Researcher: The target is a small secreted protein from Exobasidiomycetes fungi, with this sequence: MNFFTSTLAVINLALLVSAAPNKSEEALTKRVDNRQLVSFQGGDGAAFCKAWKCACVNYEPTNTALYFQATYCQPGDFSGKNTNTEARVYCTFTDGTTQTQVVKHIAAETGATLVN

The starting design is a 63-residue minibinder: MSKEEMIEEMMEFYKKYGEYFGLDDEQVEALYEKQYAKEEGKKLIRKQYKYMLKLKEKVEAQQ

The predicted pose of the binder on its target:
């Protein structure tokens, strides 16, 4: 039987990112969902997520023992809707033993707003 | 192992497995260029390298 799926491109990026809550360091080690919902301006979720990730990797915590751990950004809410106005995100730093979320800082820098 | 060698190995790992960390190659380069321009970042290299080895073990076990 040949279960060859033609989802190569989907498996590459969108599927892996959508299914990859288990691929982040947190999902692999602690099984914690760090994703939070933000709203953004500009109407382009892909551009927003590129800006989010850039801001995250360039963030300099005031606690100098922290270093980058992982980032995540996928357009859309948790139901997969509103891809042009909302995104599920995280940005985490660590000292090697504990995780620090810096989502509020990155949201402020990118012009995003946490959605309660 | 020198700090430069640790940085090179960390960059190779995060580029190879960027999907696990949300990064493309340009973002990995930005991470290490800016972080290691400062003395505070240089002090963290060994800790980050040990942390990277832990992640590598877990990522490769899923292969």
């Amino acid at each position: 039987m040949n279960f060859f799926t033609s989802t190569l491109a989907v498996i590459n990026l969108a599927l892996l990112v959508s299914a990859a809550p288990n691929k982040s360091e947190e999902a692999l080690t602690k099984r914690v969902d760090n994703r939070q919902l933000v709203s953004f301006q500009g109407g382009d979720g892909a551009a927003f997520c590129k800006a989010w990730k850039c801001a995250c990797v360039n963030y300099e915590p005031t606690n100098t023992a922290l270093y980058f751990q992982a980032t995540y950004c996928q357009p859309g809410d948790f139901s997969g809707k509103n891809t042009n106005t909302e995104a599920r995100v995280y940005c985490t730093f660590t000292d090697g033993t504990t995780q620090t979320q810096v989502v509020k800082h990155i949201a402020a820098e990118t012009g995003a707003t946490l959605v309660n | 192992m020198s700090k430069e060698e640790m940085i090179e190995e960390m960059m190779e790992f995060y580029k190879k497995y960027g999907e696990y960390f949300g990064l493309d190659d340009e973002q990995v380069e930005a991470l290490y260029e800016k972080q290691y321009a400062k003395e505070e970042g240089k002090k963290l290299i060994r800790k980050q390298y040990k942390y990277m080895l832990k992640l590598k073990e877990k990522v490769e076990a899923q292969q």

How does it sit on the target?

Modeller: It has three helices, but no reliable placement on the target. All the structures and binding outcomes we discuss are computer predictions, not measurements.

Researcher: What does Lys42Glu+Lys58Leu do to the binder?

Modeller: It is predicted to impair binding. Both edits remove positive charge from helix 3, but neither design settles into a pose, so contacts offer no explanation. The starting design remains the current lead.

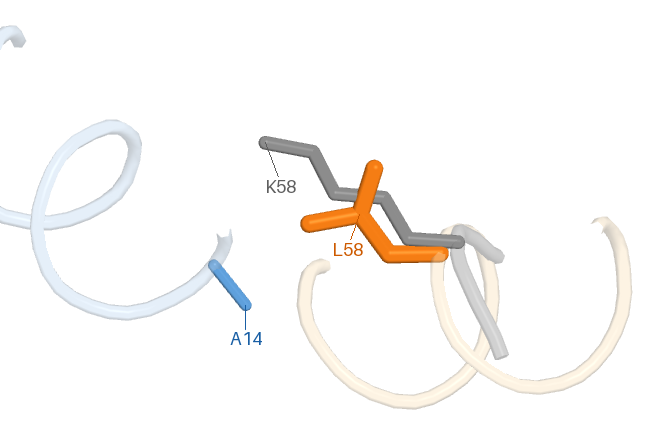
Lys58Leu near target Ala14, with the old side chain gray, the new one orange and target residues blue. Each close-up shows one of several predicted models, with close polar atoms joined by dashes; a bond that most other predictions lack is treated as absent in the text.

Researcher: And Phe21Asn+Tyr51Leu?

Modeller: Predicted binding is weaker. Helices 1 and 3 each give up an aromatic ring, but the placement is still too uncertain to say what that costs at the interface. Neither edit is kept.

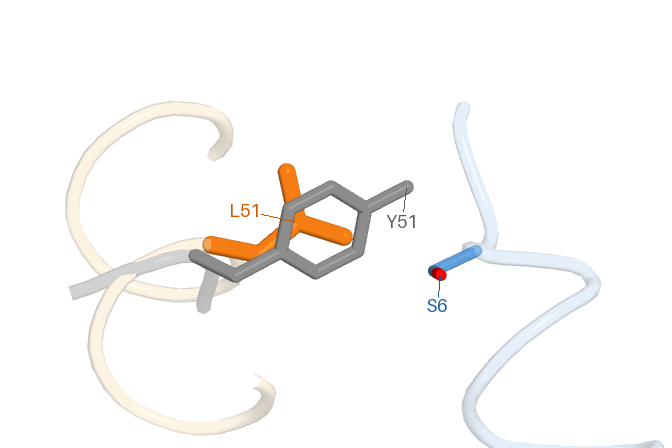
Tyr51Leu, shown with target Ser6.

Researcher: What about Glu19Lys+Lys50Glu?

Modeller: That pair is predicted to boost binding greatly, and it becomes the current lead. The binder now has a credible pose, although neither Lys19 in helix 1 nor Glu50 in helix 3 touches the target consistently. The opposite charge reversals leave net charge unchanged, so charge placement may matter, but that is an inference.

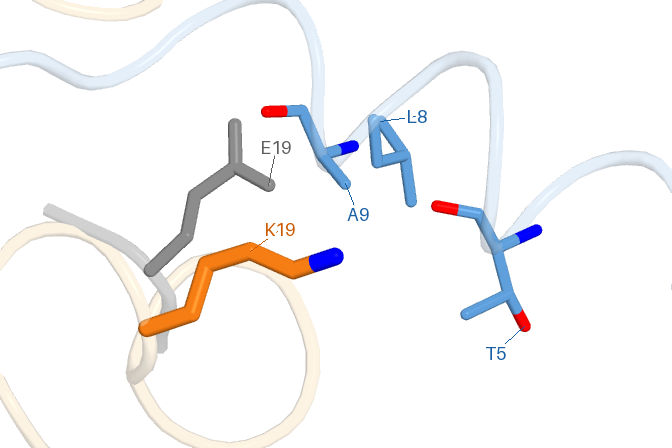
Glu19Lys with target Thr5, Leu8 and Ala9.

Researcher: How does Ala30Met+Lys58Leu compare with that?

Modeller: It is expected to help, and both edits carry forward. In helix 2, Ala30 only grazes target Val57 and Asn58, whereas the longer, flexible methionine reaches target Cys54. In helix 3, Lys58 has no lasting contact, while leucine rests against target Leu13 and Val17. Both add nonpolar contact, but the pose also moves, so neither gets sole credit.

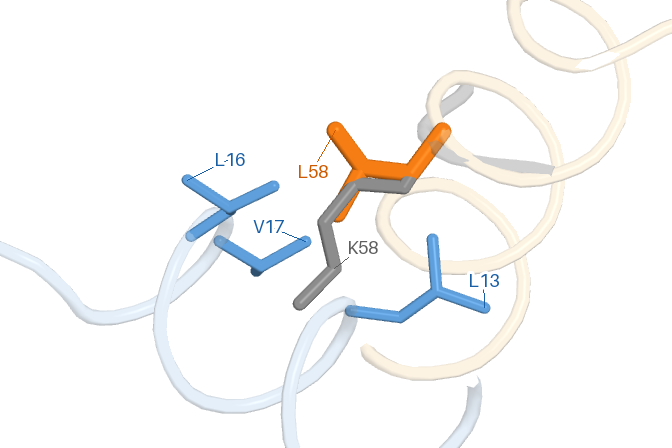
Lys58Leu beside target Leu13, Leu16 and Val17.

Researcher: What happens with Gln35Leu+Val59Ile?

Modeller: Predicted binding is stronger, making this the current lead. Leucine at 35, in helix 2, gives up glutamine's hydrogen bond to the backbone of target Val57. At 59, in helix 3, the larger isoleucine reaches target Leu16, where valine had no steady partner. As the binder repositions, its Gln27 gains packing against target Val57, and its Lys34 bonds to the backbone of target Val57 and Tyr59. Those new contacts plausibly outweigh the lost bond.

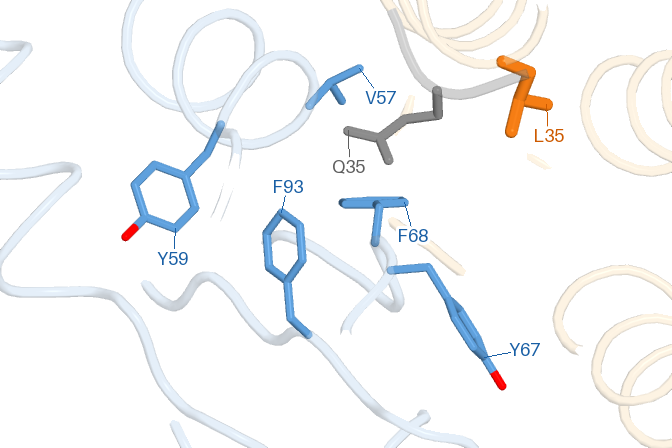
Gln35Leu with target Val57, Tyr59, Tyr67, Phe68 and Phe93.

Researcher: And Phe21Tyr+Lys34Arg?

Modeller: It is predicted to diminish binding sharply, so we set it aside. In the current lead, Phe21 lies against target Leu13 and Ala70, and its backbone bonds to that of target Thr71. Lys34 makes its two backbone bonds and leans on target Asn58. The variant has no dependable pose. Tyrosine's hydroxyl may suit those nonpolar neighbours poorly, or arginine's broad tip may not fit where lysine's amine does.

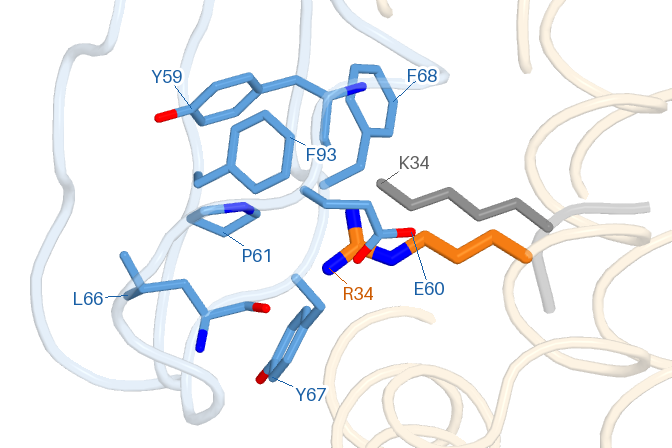
Lys34Arg near target Tyr59, Glu60, Leu66 and Phe68.

Researcher: Where does Glu26Gln+Gln62Ile leave us?

Modeller: With much weaker predicted binding and the same current lead. Glu26, in helix 2, forms a salt bridge with target Lys50, and glutamine has a similar shape but no charge. Gln62, at the end of helix 3, only brushes target Leu16. The variant cannot be placed reliably, and I suspect the missing charge more than the peripheral edit.

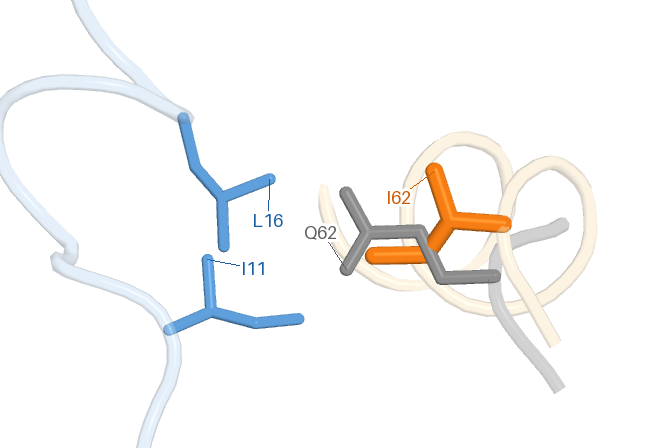
Gln62Ile with target Ile11 and Leu16.

Researcher: What about Tyr51Lys+Gln62Met?

Modeller: It is expected to hurt badly and is dropped. Tyr51 nestles against target Val17, Tyr67, Thr94 and Gly96 and hydrogen-bonds to target Gln69. Lysine replaces that broad ring with a thin, charged chain, and the pose becomes uncertain. Since Gln62 contributes so little contact, the tyrosine is the likelier loss.

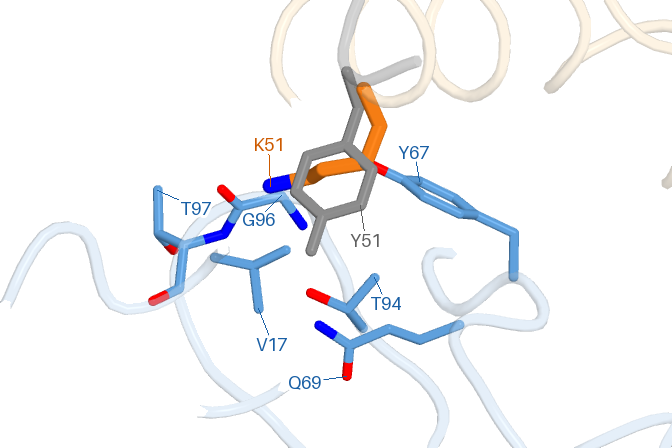
Tyr51Lys among target Val17, Tyr67, Gln69, Thr94 and Gly96.

Researcher: How does Phe21Val+Glu26Ala fare?

Modeller: Predicted binding is far weaker, and the current lead stands. Valine may be too short to match Phe21's packing on target Leu13 and Ala70, while alanine cannot pair with target Lys50. Either change could explain why no clear pose survives.

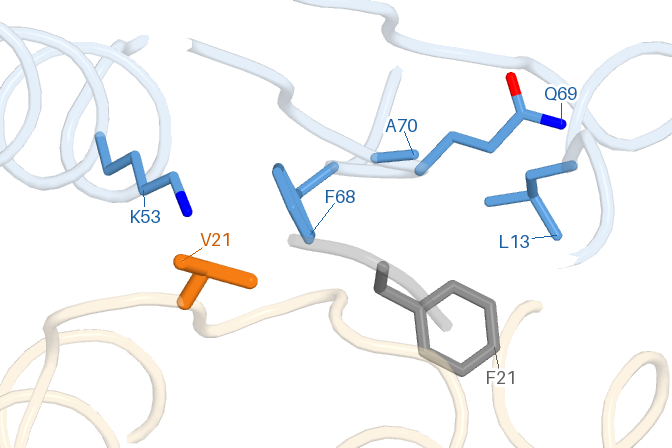
Phe21Val with target Leu13, Lys53, Phe68 and Ala70.

Researcher: And Glu26Ala+Gln62Glu?

Modeller: This is predicted to impair binding severely, so it is not kept. The binder loses its defined placement even with Phe21 intact. A glutamate out at 62, near target Leu16, is no apparent substitute for the one facing target Lys50. Every design lacking Glu26 so far suffers, which suggests the salt bridge matters, though each also carries another edit.

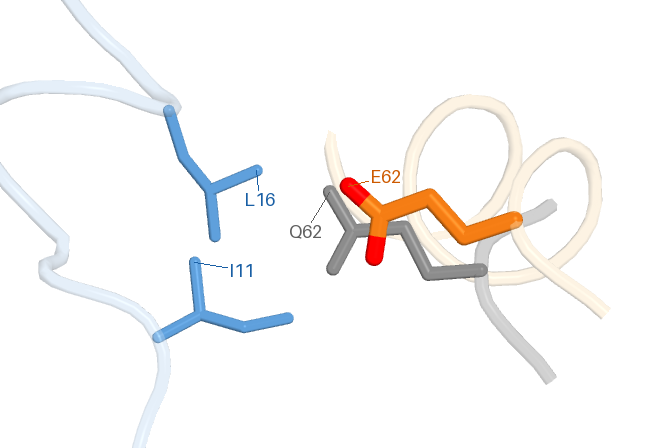
Gln62Glu near target Ile11 and Leu16.

Researcher: What does Gln27Ile+Lys42Glu do?

Modeller: It is predicted to improve binding and becomes the current lead. Gln27, in helix 2, touches target Lys53 and Val57. Isoleucine keeps both and adds target Lys50 and Cys54. A branched hydrocarbon suits this face of the target's helix, since lysines have nonpolar stems beneath their charged tips. The pose adjusts, and binder Leu31 loses contact with target Val57. Position 42 has no steady target contact either way, so the broader packing is the more visible explanation, though not an isolated one.

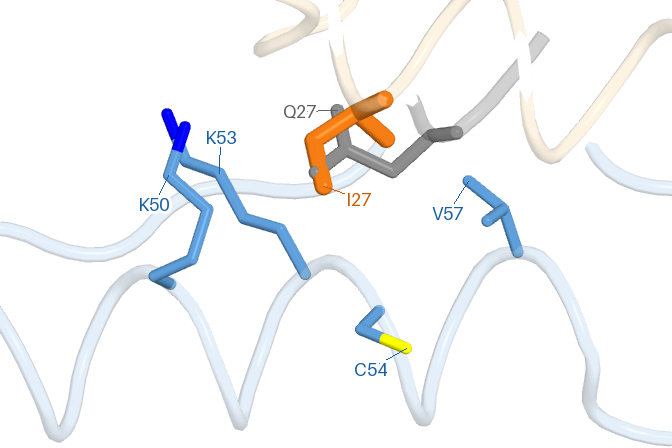
Gln27Ile with target Lys50, Lys53, Cys54 and Val57.

Researcher: What about Leu44Val+Gln48Phe?

Modeller: The pair is expected to hurt considerably, and we discard it. These residues lie one turn apart on helix 3, with Leu44 against target Ala65 and Tyr67, and Gln48 against the same tyrosine. Valine shortens one contact and phenylalanine could crowd the other. With no trustworthy pose for the variant, that remains a guess.

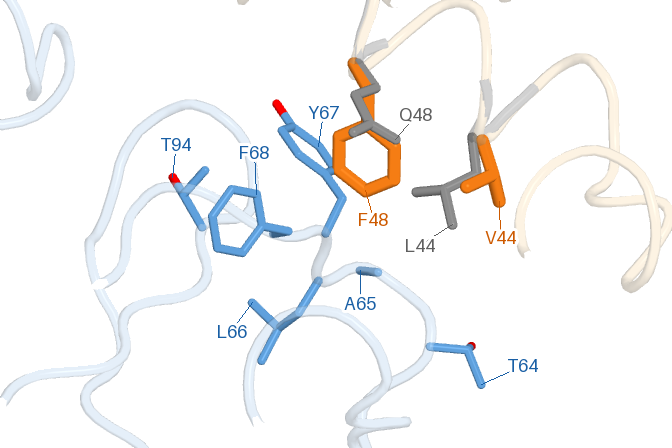
Leu44Val and Gln48Phe near target Thr64, Ala65, Tyr67 and Thr94.

Researcher: And Phe21Leu+Lys34Glu?

Modeller: Predicted binding is much weaker, so the current lead holds. Leucine stays nonpolar but lacks the flat ring that Phe21 sets against target Ala70. Glutamate cannot donate Lys34's hydrogen bonds to the backbone of target Val57 and Tyr59, and may repel the carbonyl oxygens there. The pose is again unresolved, and either edit could be responsible.

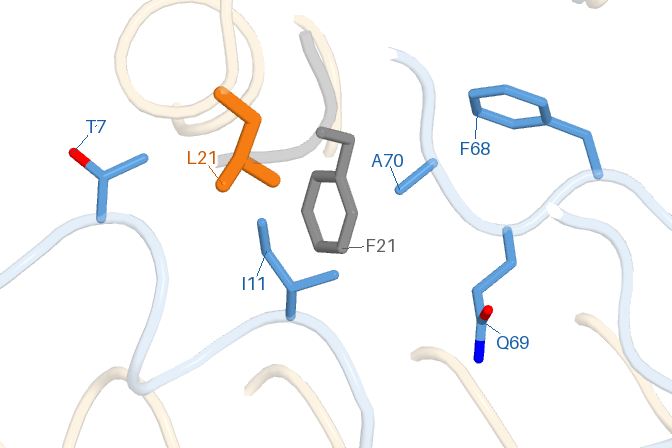
Phe21Leu with target Ile11, Phe68, Gln69 and Ala70.

Researcher: How about Glu33Lys+Lys43Glu?

Modeller: That is predicted to boost binding, and it takes over as the current lead. Neither position 33 in helix 2 nor position 43 in helix 3 keeps a contact with the target, before or after. The charge swap may favor the binder's own fold, but the interface does not explain the gain.

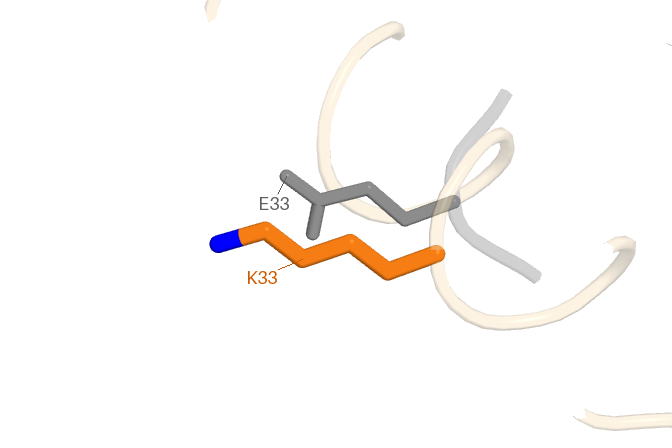
Glu33Lys, with no target residue close enough to be drawn.

Researcher: What comes of Met30Ala+Glu40Asp?

Modeller: It is predicted to diminish binding and is not carried forward. Restoring alanine at 30 removes the packing on target Cys54, leaving only a light touch on target Val57 and Asn58, and the pose shifts. Loop position 40 has no lasting target contact with either acid. Together with the earlier gain alongside methionine, this suggests that reach matters at 30.

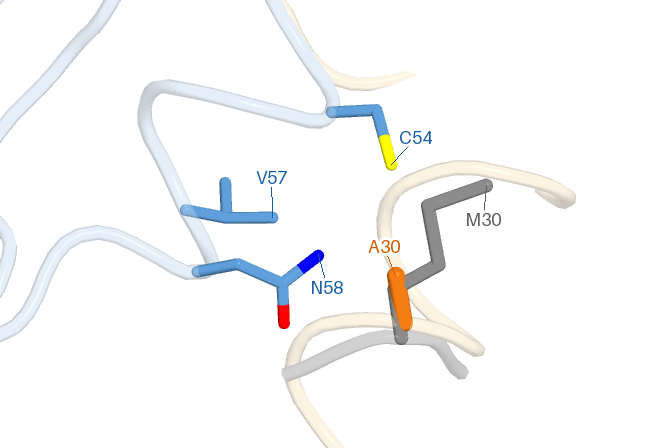
Met30Ala with target Cys54, Val57 and Asn58.

Researcher: And Tyr51Leu+Leu58Val?

Modeller: Predicted binding is far weaker, and both edits are dropped. Leucine at 51 still meets target Tyr67 and Gln69, but loses the hydrogen bond to Gln69 and the packing on target Thr94 and Gly96. Leu58 has no steady contact in the current lead, while valine touches target Ala14.

The binder also shifts. Its Leu31 gains target Phe68 and its Lys47 gains target Tyr67, but its Phe21 loses target Ala70 and the backbone bond to Thr71, and its Leu23 leaves target Phe68. I infer that Tyr51 helps hold the whole arrangement in register.

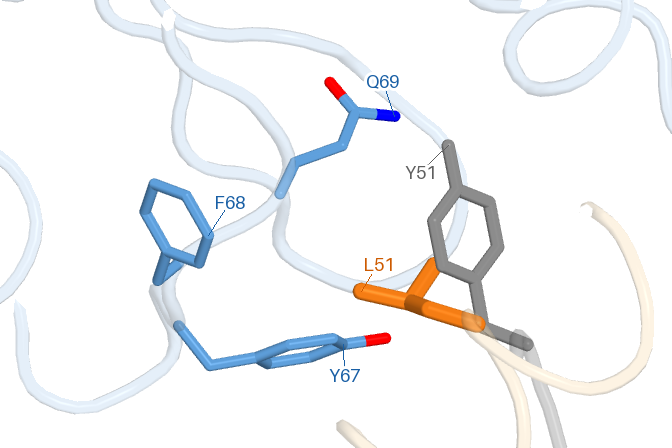
Tyr51Leu beside target Tyr67, Phe68 and Gln69.

Researcher: Which design is best overall?

Modeller: The one combining Glu19Lys+Lys50Glu, Ala30Met+Lys58Leu, Gln35Leu+Val59Ile, Gln27Ile+Lys42Glu and Glu33Lys+Lys43Glu. Its modelled interface is confident, and its predicted binding is far stronger than the starting design's.

Its sequence is: MSKEEMIEEMMEFYKKYGKYFGLDDEIVEMLYKKLYAKEEGEELIRKQYEYMLKLKELIEAQQ

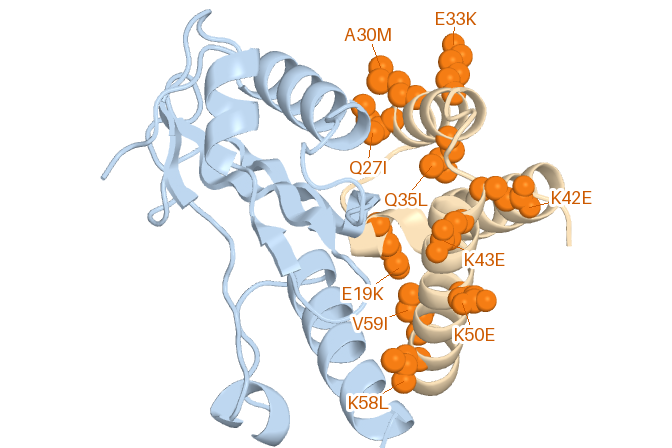
The final complex, with the target pale blue, the binder pale orange and side chains that differ from the start as orange spheres.

Researcher: What does this target want from a binder?

Modeller: The predictions favor covering a target helix and the neighbouring strands together. Along that helix, they favor an acid at binder position 26 for target Lys50, a branched nonpolar residue at 27 for target Lys53, Cys54 and Val57, and a long nonpolar one at 30 for target Cys54. Lysine at 34 supplies hydrogen bonds to the target backbone at Val57 and Tyr59, while binder Gly22 makes a backbone bond to target Lys53.

On the strand side, they favor phenylalanine at 21 against target Leu13 and Ala70, with its backbone bonded to target Thr71, and leucine at 23 against target Phe68. Binder Leu44, Gln48 and Tyr51 gather around target Tyr67, with Tyr51 also bonding to target Gln69.

They disfavor removing the charge at 26, shortening 30, replacing Phe21, Lys34 or Tyr51 even with similar residues, and reshaping 44 and 48 together. Charge placement away from the interface also appears to count. Because the edits come in pairs, each single-position preference remains an inference.